User: How does a small binder grip a site that mixes acidic patches, exposed hydrophobic side chains and a loop rich in positive charge? The target is shikimate kinase from Alphaproteobacteria, and the design is a 94-residue minibinder.

Target: MYELKKPVALVGMMGSGKSAVGKAVSSALSVPFNDADDEIEHAARLSIPEIFERHGEKFFRDKENQVVTRLLKGPPSILATGGGAFINKNIRSSIKNYGVSIWLNADFETLWNRVKHKKSRPLLRTKNPKETLTNIYKDRLDTYSKAEITINSHEKSSLDEMADLVIKSLLSRNYIIERI

Starting binder: MSFYSPFTGPSGIKVLYAAFIGYLAKTLGYADYYKDDEEFFNSLSGLSSEERERALEVYRDSEFRKRMKKMAKKYSKKRLAELHFLLLDRLQNR

Predicted structure:
């Protein structure tokens, strides 16, 4: 049995597996799991597409900051953040003050395979969604590297292996203690 | 009469996600690899056949397209692509 001392915020790109890994870690530690985007939708009583269409991105980001900060001030839990959340310096500061950040750094091919369309035709030279995702990834790397802990994954990493790495990193830094 | 129903229930969320994904993909040129809209919506994972048909109906609705066009003008192509990939990731995890 484990005791979690602080909230743990999983950060990283869309497709990095934050929710799946977060649920596995939450189960193993017997602590709550929260998905920040789910909590934003519940608080707004609107889906994220509706929030963007009706109120715009600024409203979404303000709500995201409020929700993430509230969860970080609550009981220790595993928090999966949205793909753009860690880009906000206020969220980074809140995580530093109240919890610990873990960057799930999936290699690019892993990210692409998780967000690509199921059956795409051969690439055309004028429009390339993979190239666009690459550029988003490159633009965010420096910011994600500000996370306190980095866990690297590759195409063959299993969910259990990733969860174990997260737990071992938390143990080694005394963010969790094993109870007897 | 209003075309746009409020969000209700998990299946309705998936339908809205898919319709938004379809509009963004079309706007960004990612749908150009498919023969038609039906083939594109069939490529989305995380949806039942019924949900795909409902999403296509929402996607084709004139008021939906009008509101999406107005929304899309507020953002750069990069921001729209980020939203597109975010919605795809969430759809697969629902």
């Amino acid at each position: 049995m484990y005791e979690l001392k602080k909230p743990v915020a999983l950060v990283g790109m869309m497709g990095s597996g934050k929710s799946a890994v977060g649920k596995a870690v939450s189960s193993a530690l017997s602590v709550p799991f929260n998905d920040a985007d789910d909590e934003i939708e519940h608080a707004a009583r609107l889906s994220i597409p509706e929030i963007f269409e009706r109120h715009g991105e600024k409203f979404f980001r303000d709500k995201e900051n409020q929700v993430v900060t509230r969860l970080l001030k609550g009981p220790p839990s595993i928090l999966a953040t949205g793909g753009g959340a860690f880009i906000n310096k206020n969220i980074r500061s809140s995580i530093k003050n109240y919890g610990v950040s873990i960057w799930l750094n999936a290699d690019f091919e892993t990210l692409w395979n998780r967000v690509k369309h199921k059956k795409s035709r051969p690439l055309l030279r004028t429009k390339n969604p993979k190239e666009t995702l690459t550029n988003i990834y490159k633009d965010r790397l420096d910011t994600y590297s500000k996370a306190e802990i980095t866990i690297n994954s590759h195409e063959k990493s299993s969910l259990d292996e990733m969860a174990d790495l997260v737990i071992k990193s938390l143990l080694s830094r005394n963010y969790i203690i094993e109870r007897i | 009469m209003s075309f746009y129903s409020p969000f209700t229930g998990p299946s309705g969320i998936k339908v809205l996600y898919a319709a938004f994904i379809g509009y963004l993909a079309k706007t960004l040129g990612y749908a150009d690899y498919y023969k038609d809209d039906e083939e594109f919506f069939n490529s989305l994972s995380g949806l039942s056949s019924e949900e795909r048909e409902r999403a296509l109906e929402v996607y084709r609705d004139s008021e939906f397209r009008k509101r999406m066009k107005k929304m899309a003008k507020k953002y750069s192509k990069k921001r729209l692509a980020e939203l597109h990939f975010l919605l795809l990731d969430r759809l697969q995890n629902r």

Reply: It has to match the charges while fitting nonpolar side chains into the space between them. Each round compares a variant of the binder with the baseline, the best design so far. All the structures and outcomes here are computed by a model, and none has been measured.

User: What does leucine 86 to alanine do?

Reply: It scores level with the starting design, which remains the baseline. Leu86, in the binder's fifth helix, only grazes the target's Met14 and Ile48, and alanine has no lasting contact. The binder adopts a different pose, but the leucine seems to offer little to lose.

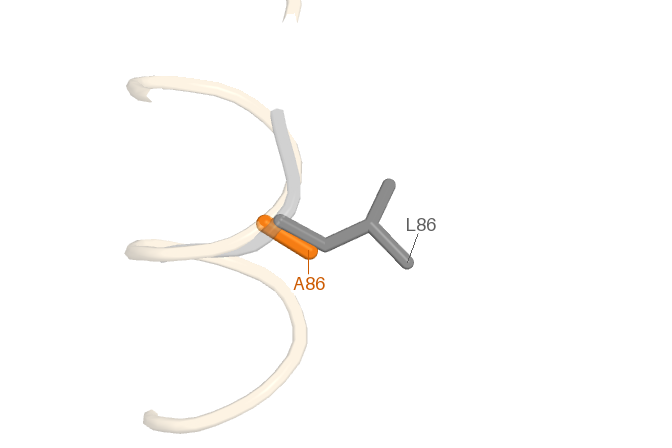
Leucine 86 to alanine, with the old binder overlaid on the new pose, the old side chain gray and the new orange; target residues, blue in close-ups, are too distant to appear. The close-ups each come from a single predicted structure, whose polar contacts are dashed; the discussion ignores those that don't recur across predictions.

User: What about leucine 83 to alanine with arginine 90 to leucine?

Reply: The ranking hardly moves, so the baseline stays. In the fifth helix, Leu83 rests against the target's Phe52, while Arg90 forms salt bridges with the target's Asp35, Asp37, Asp38 and Glu41. Neither replacement keeps a steady contact. The pose is different, which may compensate, but the lost contacts alone don't explain the tie.

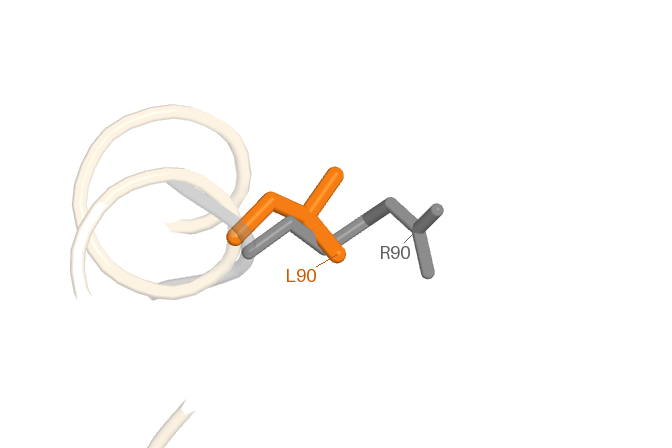
Arginine 90 to leucine, with the old binder overlaid on the new pose and no target residue near enough to draw.

User: And phenylalanine 20 to lysine with phenylalanine 85 to alanine?

Reply: That pair ranks lower and is dropped. Phe20, in the first helix, lies against the target's Pro49 and Glu53. Phe85, in the fifth, meets the target's Val115, Pro129, Thr132, Leu133 and Ile136. The model cannot place the variant reliably, so its contacts are unknown. Losing hydrophobic surface at either position is a plausible cause.

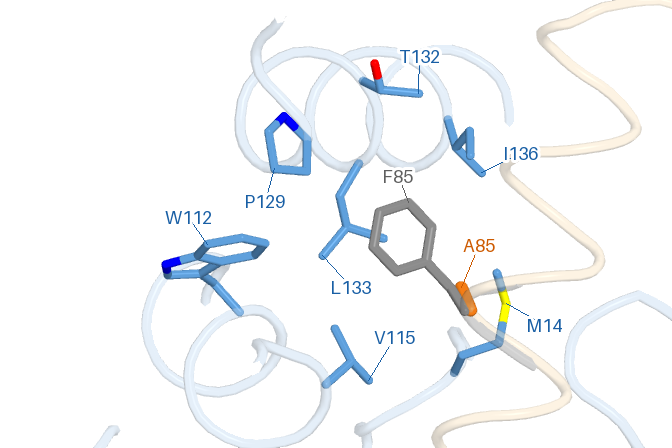
Phenylalanine 85 to alanine, overlaid on the earlier pose near the target's Val115, Pro129, Leu133 and Ile136.

User: How does phenylalanine 85 to leucine fare?

Reply: It is predicted to stabilize the complex greatly and becomes the baseline. Leu85 keeps the target's Thr132 and Leu133, gives up Val115, Pro129 and Ile136, and reaches Met14. A branched aliphatic side chain probably fits this hydrophobic patch more comfortably than a broad, rigid ring, even though the ring touches more of it.

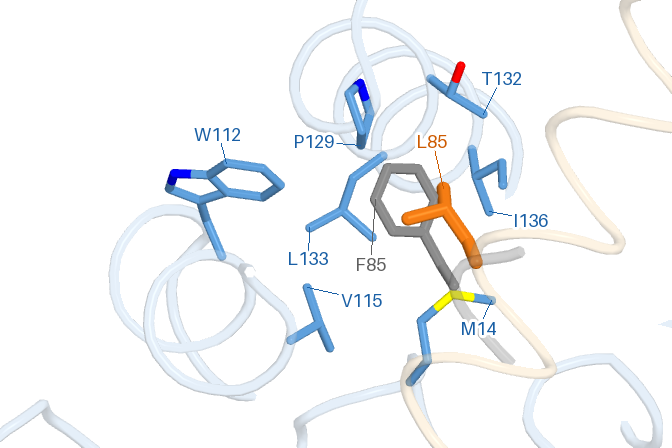
Phenylalanine 85 to leucine among the target's Met14, Val115, Thr132 and Leu133.

User: What follows from serine 62 to proline with arginine 79 to glutamine?

Reply: This variant scores above the baseline, and both substitutions are carried forward with Leu85. Position 62, in the fourth helix, has no steady target contact in either form. In the fifth helix, Gln79 replaces a salt bridge to the target's Glu57 with a hydrogen bond.

Elsewhere, the binder's Ile13 meets the target's Ser47, and the binder's Ser43 gains contacts with the target's His117 and Lys119, though the binder's Arg94 loses a salt bridge. Proline may stiffen the binder, or glutamine may seat it better; this round cannot separate them.

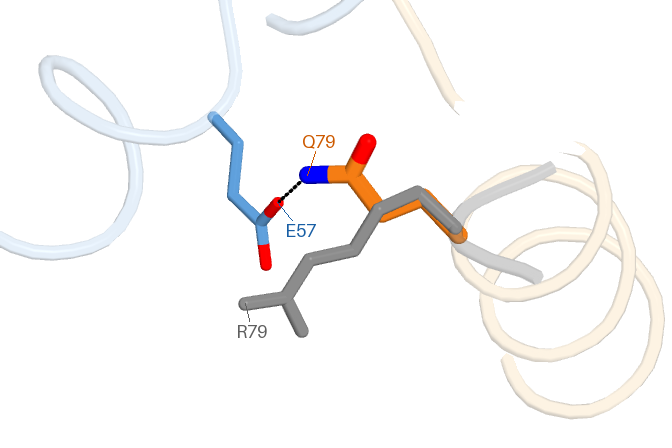
Arginine 79 to glutamine beside the target's Glu57.

User: What about tyrosine 33 to methionine with arginine 67 to asparagine?

Reply: By the model, that design is less likely to bind, and it is set aside. The binder's loop residue Tyr33 covers the target's Leu123 and Leu124, whereas methionine retains only Leu123. Arg67, in the fourth helix, makes a salt bridge to the target's Glu53 that short, neutral asparagine cannot. Either loss could matter.

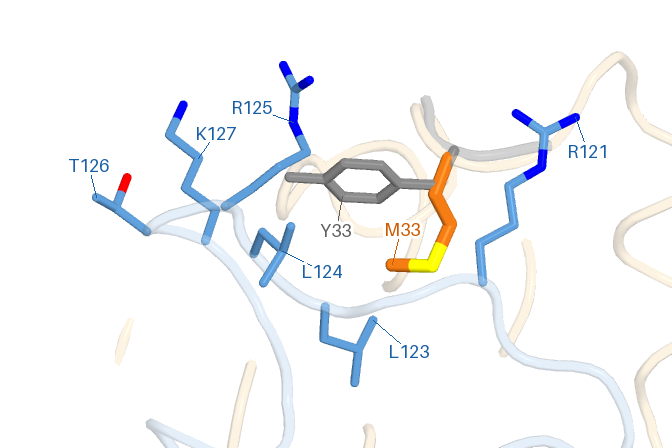
Tyrosine 33 to methionine along the target's loop from Arg121 to Lys127.

User: And glutamate 39 to aspartate?

Reply: It ranks about the same, leaving the baseline in place. Glu39, in the second helix, pairs with the target's Arg121. Aspartate has the same charge but less reach, and the salt bridge disappears. That bridge seems dispensable, perhaps because water competes for it.

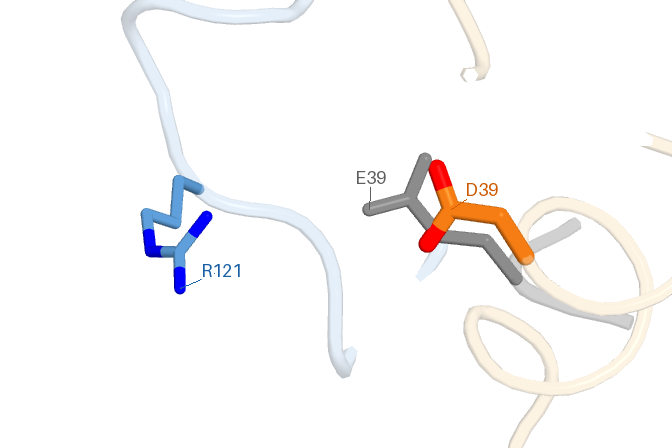
Glutamate 39 to aspartate near the target's Arg121.

User: What happens with glutamine 79 to asparagine and leucine 85 to phenylalanine?

Reply: Together they are predicted to destabilize the complex severely, and neither is kept. The binder's Asn79 only brushes the target's Glu57, losing glutamine's hydrogen bond. Phe85 regains its earlier partners and leaves the target's Met14. The previous comparison at position 85 makes the ring a suspect, though the shorter amide may contribute.

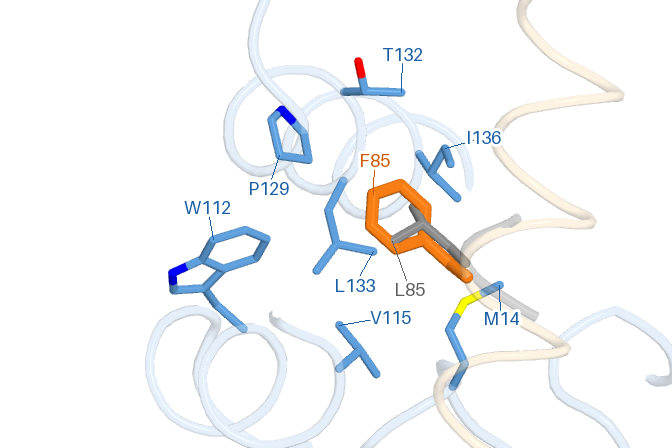
Leucine 85 to phenylalanine facing the target's Met14, Val115, Pro129 and Ile136.

User: How about serine 43 to aspartate with aspartate 89 to glutamate?

Reply: The pair scores roughly even, and the baseline holds. Ser43, in the second helix, hydrogen-bonds to the target's His117 and pairs backbone to backbone with Lys118 and Lys119; aspartate bonds only to the Lys118 backbone. In the fifth helix, Glu89 keeps the target's Met14 but loses Val115 and the hydrogen bond to Gly15. The pose shifts, and new packing elsewhere may offset these losses.

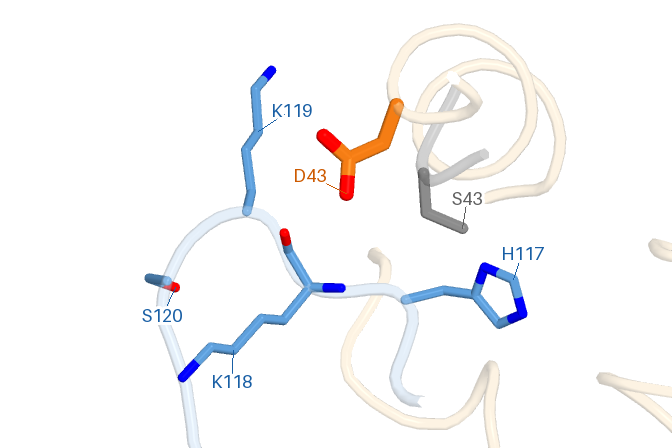
Serine 43 to aspartate beside the target's His117, Lys118, Lys119 and Ser120.

User: What does glycine 29 to glutamine do?

Reply: It scores below the baseline, so glycine stays. Gly29 sits in a binder loop, just skimming the target's Lys127, and glutamine finds no steady partner. The binder's nearby Tyr34 loses hold of the target's His117 and Ser120. Glycine permits backbone angles that other residues resist, so it may help shape this loop.

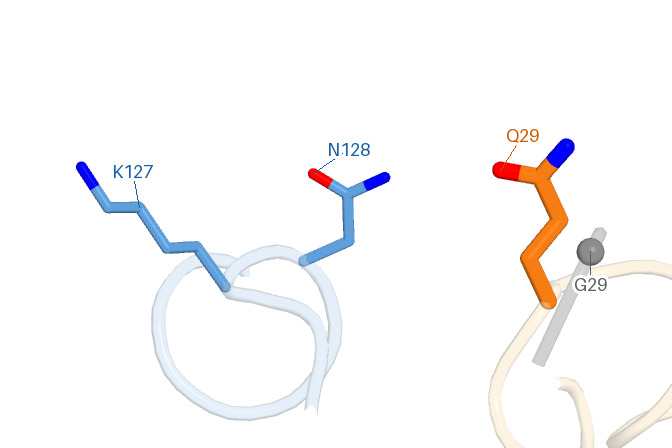
Glycine 29 to glutamine near the target's Lys127 and Asn128.

User: And leucine 85 to phenylalanine by itself?

Reply: It ranks far lower, and leucine is retained. The ring again trades the target's Met14 for Val115, Pro129 and Ile136, while the binder's Tyr34 and Ser43 lose contacts with the target's His117. Phenylalanine is thus enough for a large drop without any change at position 79. Its bulk may disturb how the neighbouring interface settles.

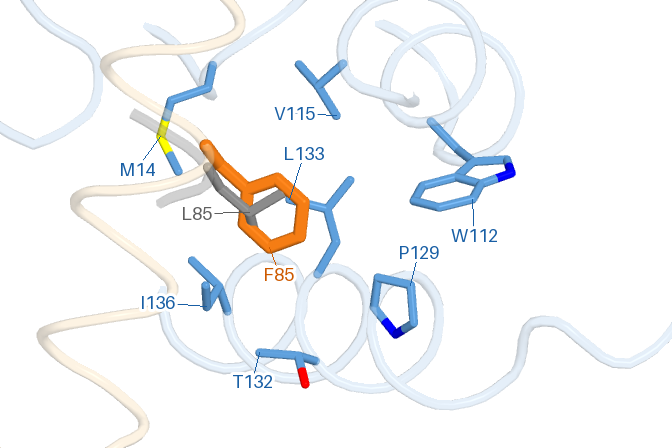
Leucine 85 to phenylalanine among the target's Met14, Pro129, Thr132 and Leu133.

User: What about histidine 84 to asparagine with leucine 85 to proline?

Reply: The model makes this variant much less likely to bind, and it is discarded. The binder's His84 has only glancing contact with the target's His117 and Pro129, while Leu85 sits against the target's Met14, Thr132 and Leu133. In a shifted pose, both replacements meet the target's Leu123 instead. Proline lacks a backbone amide hydrogen and may distort the fifth helix, although its effect isn't isolated.

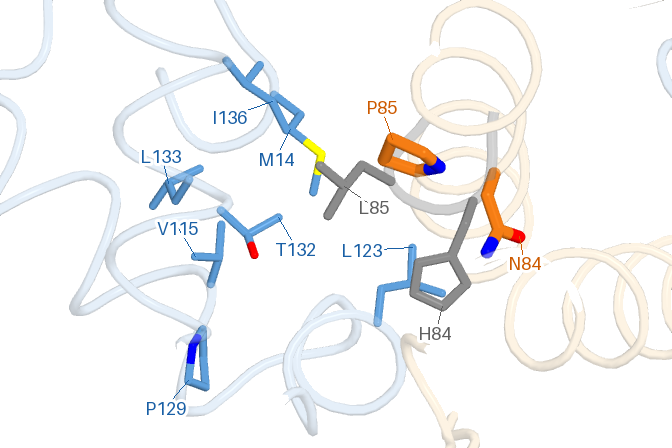
Leucine 85 to proline and histidine 84 to asparagine near the target's Met14, Leu123, Thr132 and Leu133.

User: How do asparagine 42 to histidine and leucine 44 to alanine compare?

Reply: They rank alongside the baseline and aren't adopted. Asn42, in the second helix, scarcely reaches the target's Lys119, and Leu44, in the following loop, leans on the target's His117. Neither replacement holds a contact. The pose shifts and the binder's Ser45 bonds to the target's Lys119 backbone, possibly making up the difference.

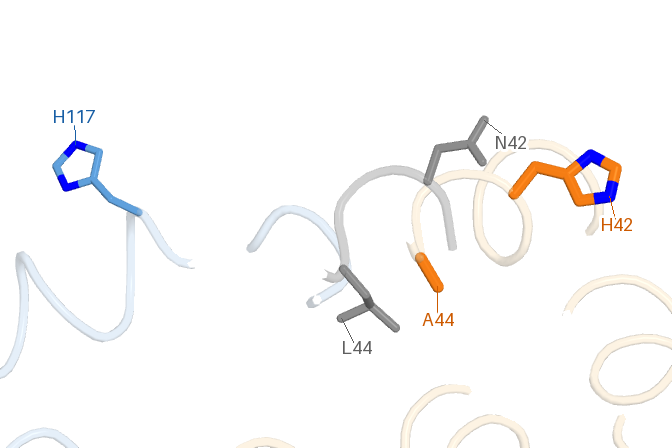
Leucine 44 to alanine and asparagine 42 to histidine with the target's His117.

User: What comes of tyrosine 75 to lysine with asparagine 93 to methionine?

Reply: The result scores far below the baseline, which stands. From a binder loop, Tyr75 hydrogen-bonds to the target's backbone at Phe52 and Glu57 and lies against Glu57; lysine hardly engages either. Asn93, in the fifth helix, bonds to the target's Arg114 backbone, whereas methionine touches Ser19 instead. Both substitutions remove hydrogen bonds to the target's backbone, a likely cost that cannot be divided between them.

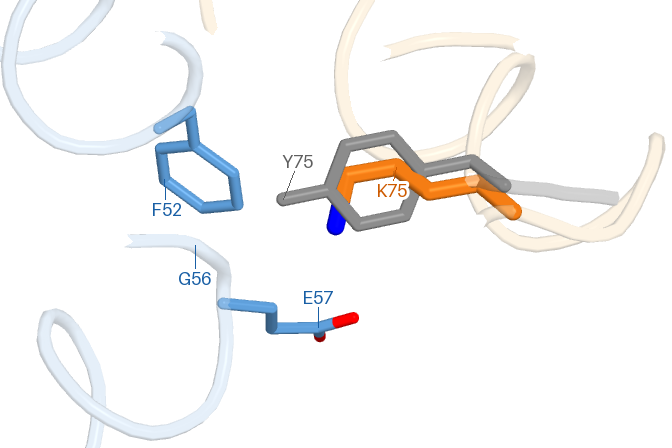
Tyrosine 75 to lysine beside the target's Phe52, Gly56 and Glu57.

User: And asparagine 42 to aspartate?

Reply: Predicted stability is essentially unchanged, and so is the baseline. Either side chain sits at the fringe of the target's Lys119. The added negative charge makes no salt bridge, suggesting that mere proximity to a basic loop is insufficient.

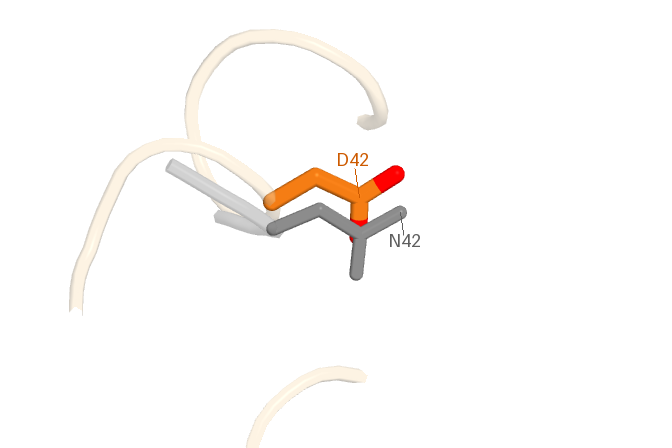
Asparagine 42 to aspartate, with no target residue close enough to show.

User: What does tyrosine 30 to glutamine do?

Reply: It scores on a par with the baseline and isn't carried forward. The binder's loop residue Tyr30 spans the target's Lys127, Asn128 and Pro129 and hydrogen-bonds to Thr132. Glutamine keeps only Pro129. The contacts don't explain why this costs so little.

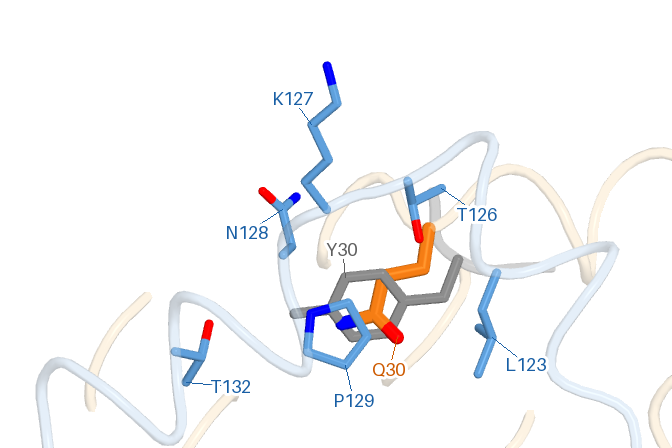
Tyrosine 30 to glutamine near the target's Lys127, Asn128, Pro129 and Thr132.

User: How about leucine 28 to isoleucine with alanine 81 to valine?

Reply: By the model, binding is about equally likely, so the baseline remains. Position 28, in the first helix, loses only a faint touch on the target's Lys127. Position 81, in the fifth, meets the target's Thr132 as either alanine or valine, so the extra bulk finds no new partner.

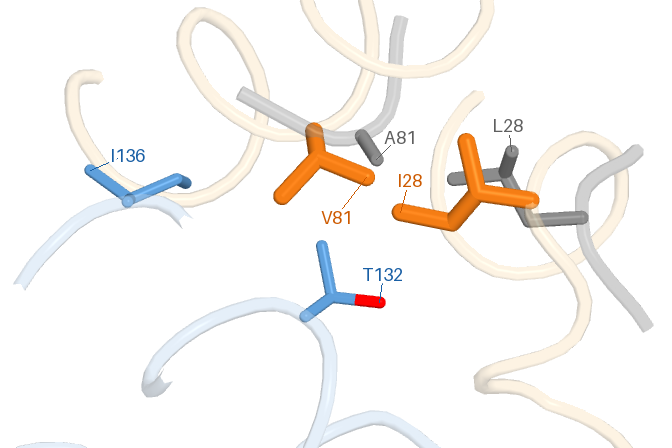
Alanine 81 to valine and leucine 28 to isoleucine with the target's Thr132 and Ile136.

User: And phenylalanine 20 to leucine with arginine 90 to asparagine?

Reply: That combination is predicted to destabilize the complex sharply and is rejected. The binder's Leu20 keeps the target's Pro49 but loses Glu53. Asn90 hydrogen-bonds to the target's Asp37 in place of arginine's network of salt bridges, and the pose shifts. Losing that charge may hurt, but it was tolerated in the second round, in a different pose, so arginine cannot simply take the blame.

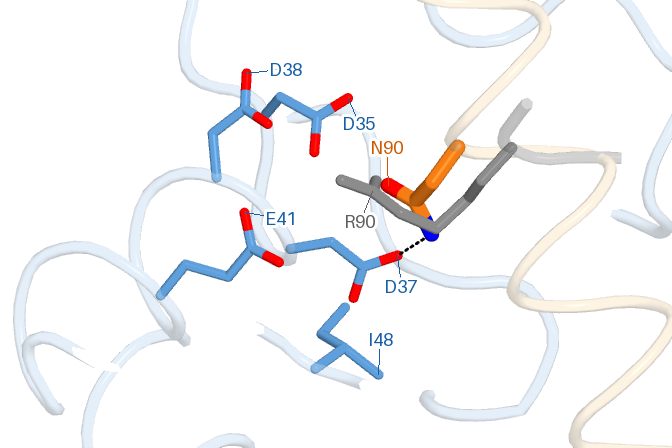
Arginine 90 to asparagine facing the target's Asp35, Asp37, Asp38, Glu41 and Ile48.

User: Which design ranks highest overall?

Reply: The one from the fifth round, which combines phenylalanine 85 to leucine, serine 62 to proline and arginine 79 to glutamine. It ranks far higher than the start, and its interface is predicted with confidence.

Its sequence: MSFYSPFTGPSGIKVLYAAFIGYLAKTLGYADYYKDDEEFFNSLSGLSSEERERALEVYRDPEFRKRMKKMAKKYSKKQLAELHLLLLDRLQNR

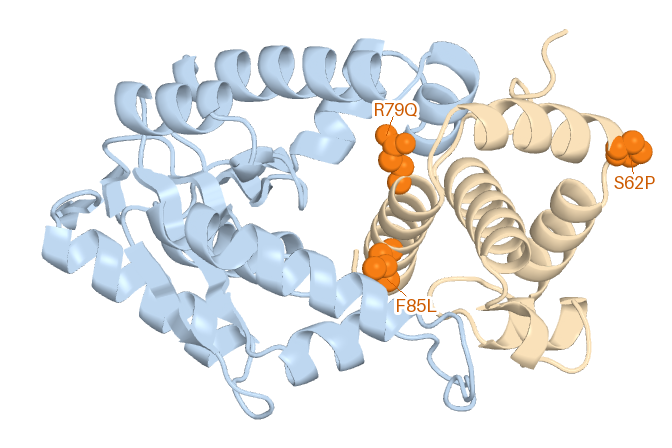
The whole complex, with the target pale blue, the binder pale orange and side chains that differ from the start as orange spheres.

User: What does this target want from a binder?

Reply: The predictions most clearly favor a medium-sized aliphatic side chain, leucine, at binder position 85, against the target's Met14, Thr132 and Leu133. They also favor glycine over glutamine in the binder's loop at 29.

Paired substitutions give more tentative support to the binder's aromatic Phe20 and Tyr33 for packing, Tyr75 and Asn93 for hydrogen bonds to the target's backbone, and Gln79 together with Pro62. The binder's Arg67 and Arg90 complement the acidic patches, though the evidence for Arg90 is mixed. Binder positions 30, 39, 42 and 86 tolerate the substitutions tried.

The predictions argue against phenylalanine at 85, and probably against proline in that stretch of helix, removing the ring at 20 or giving up the hydrogen bonds from 75 and 93 together.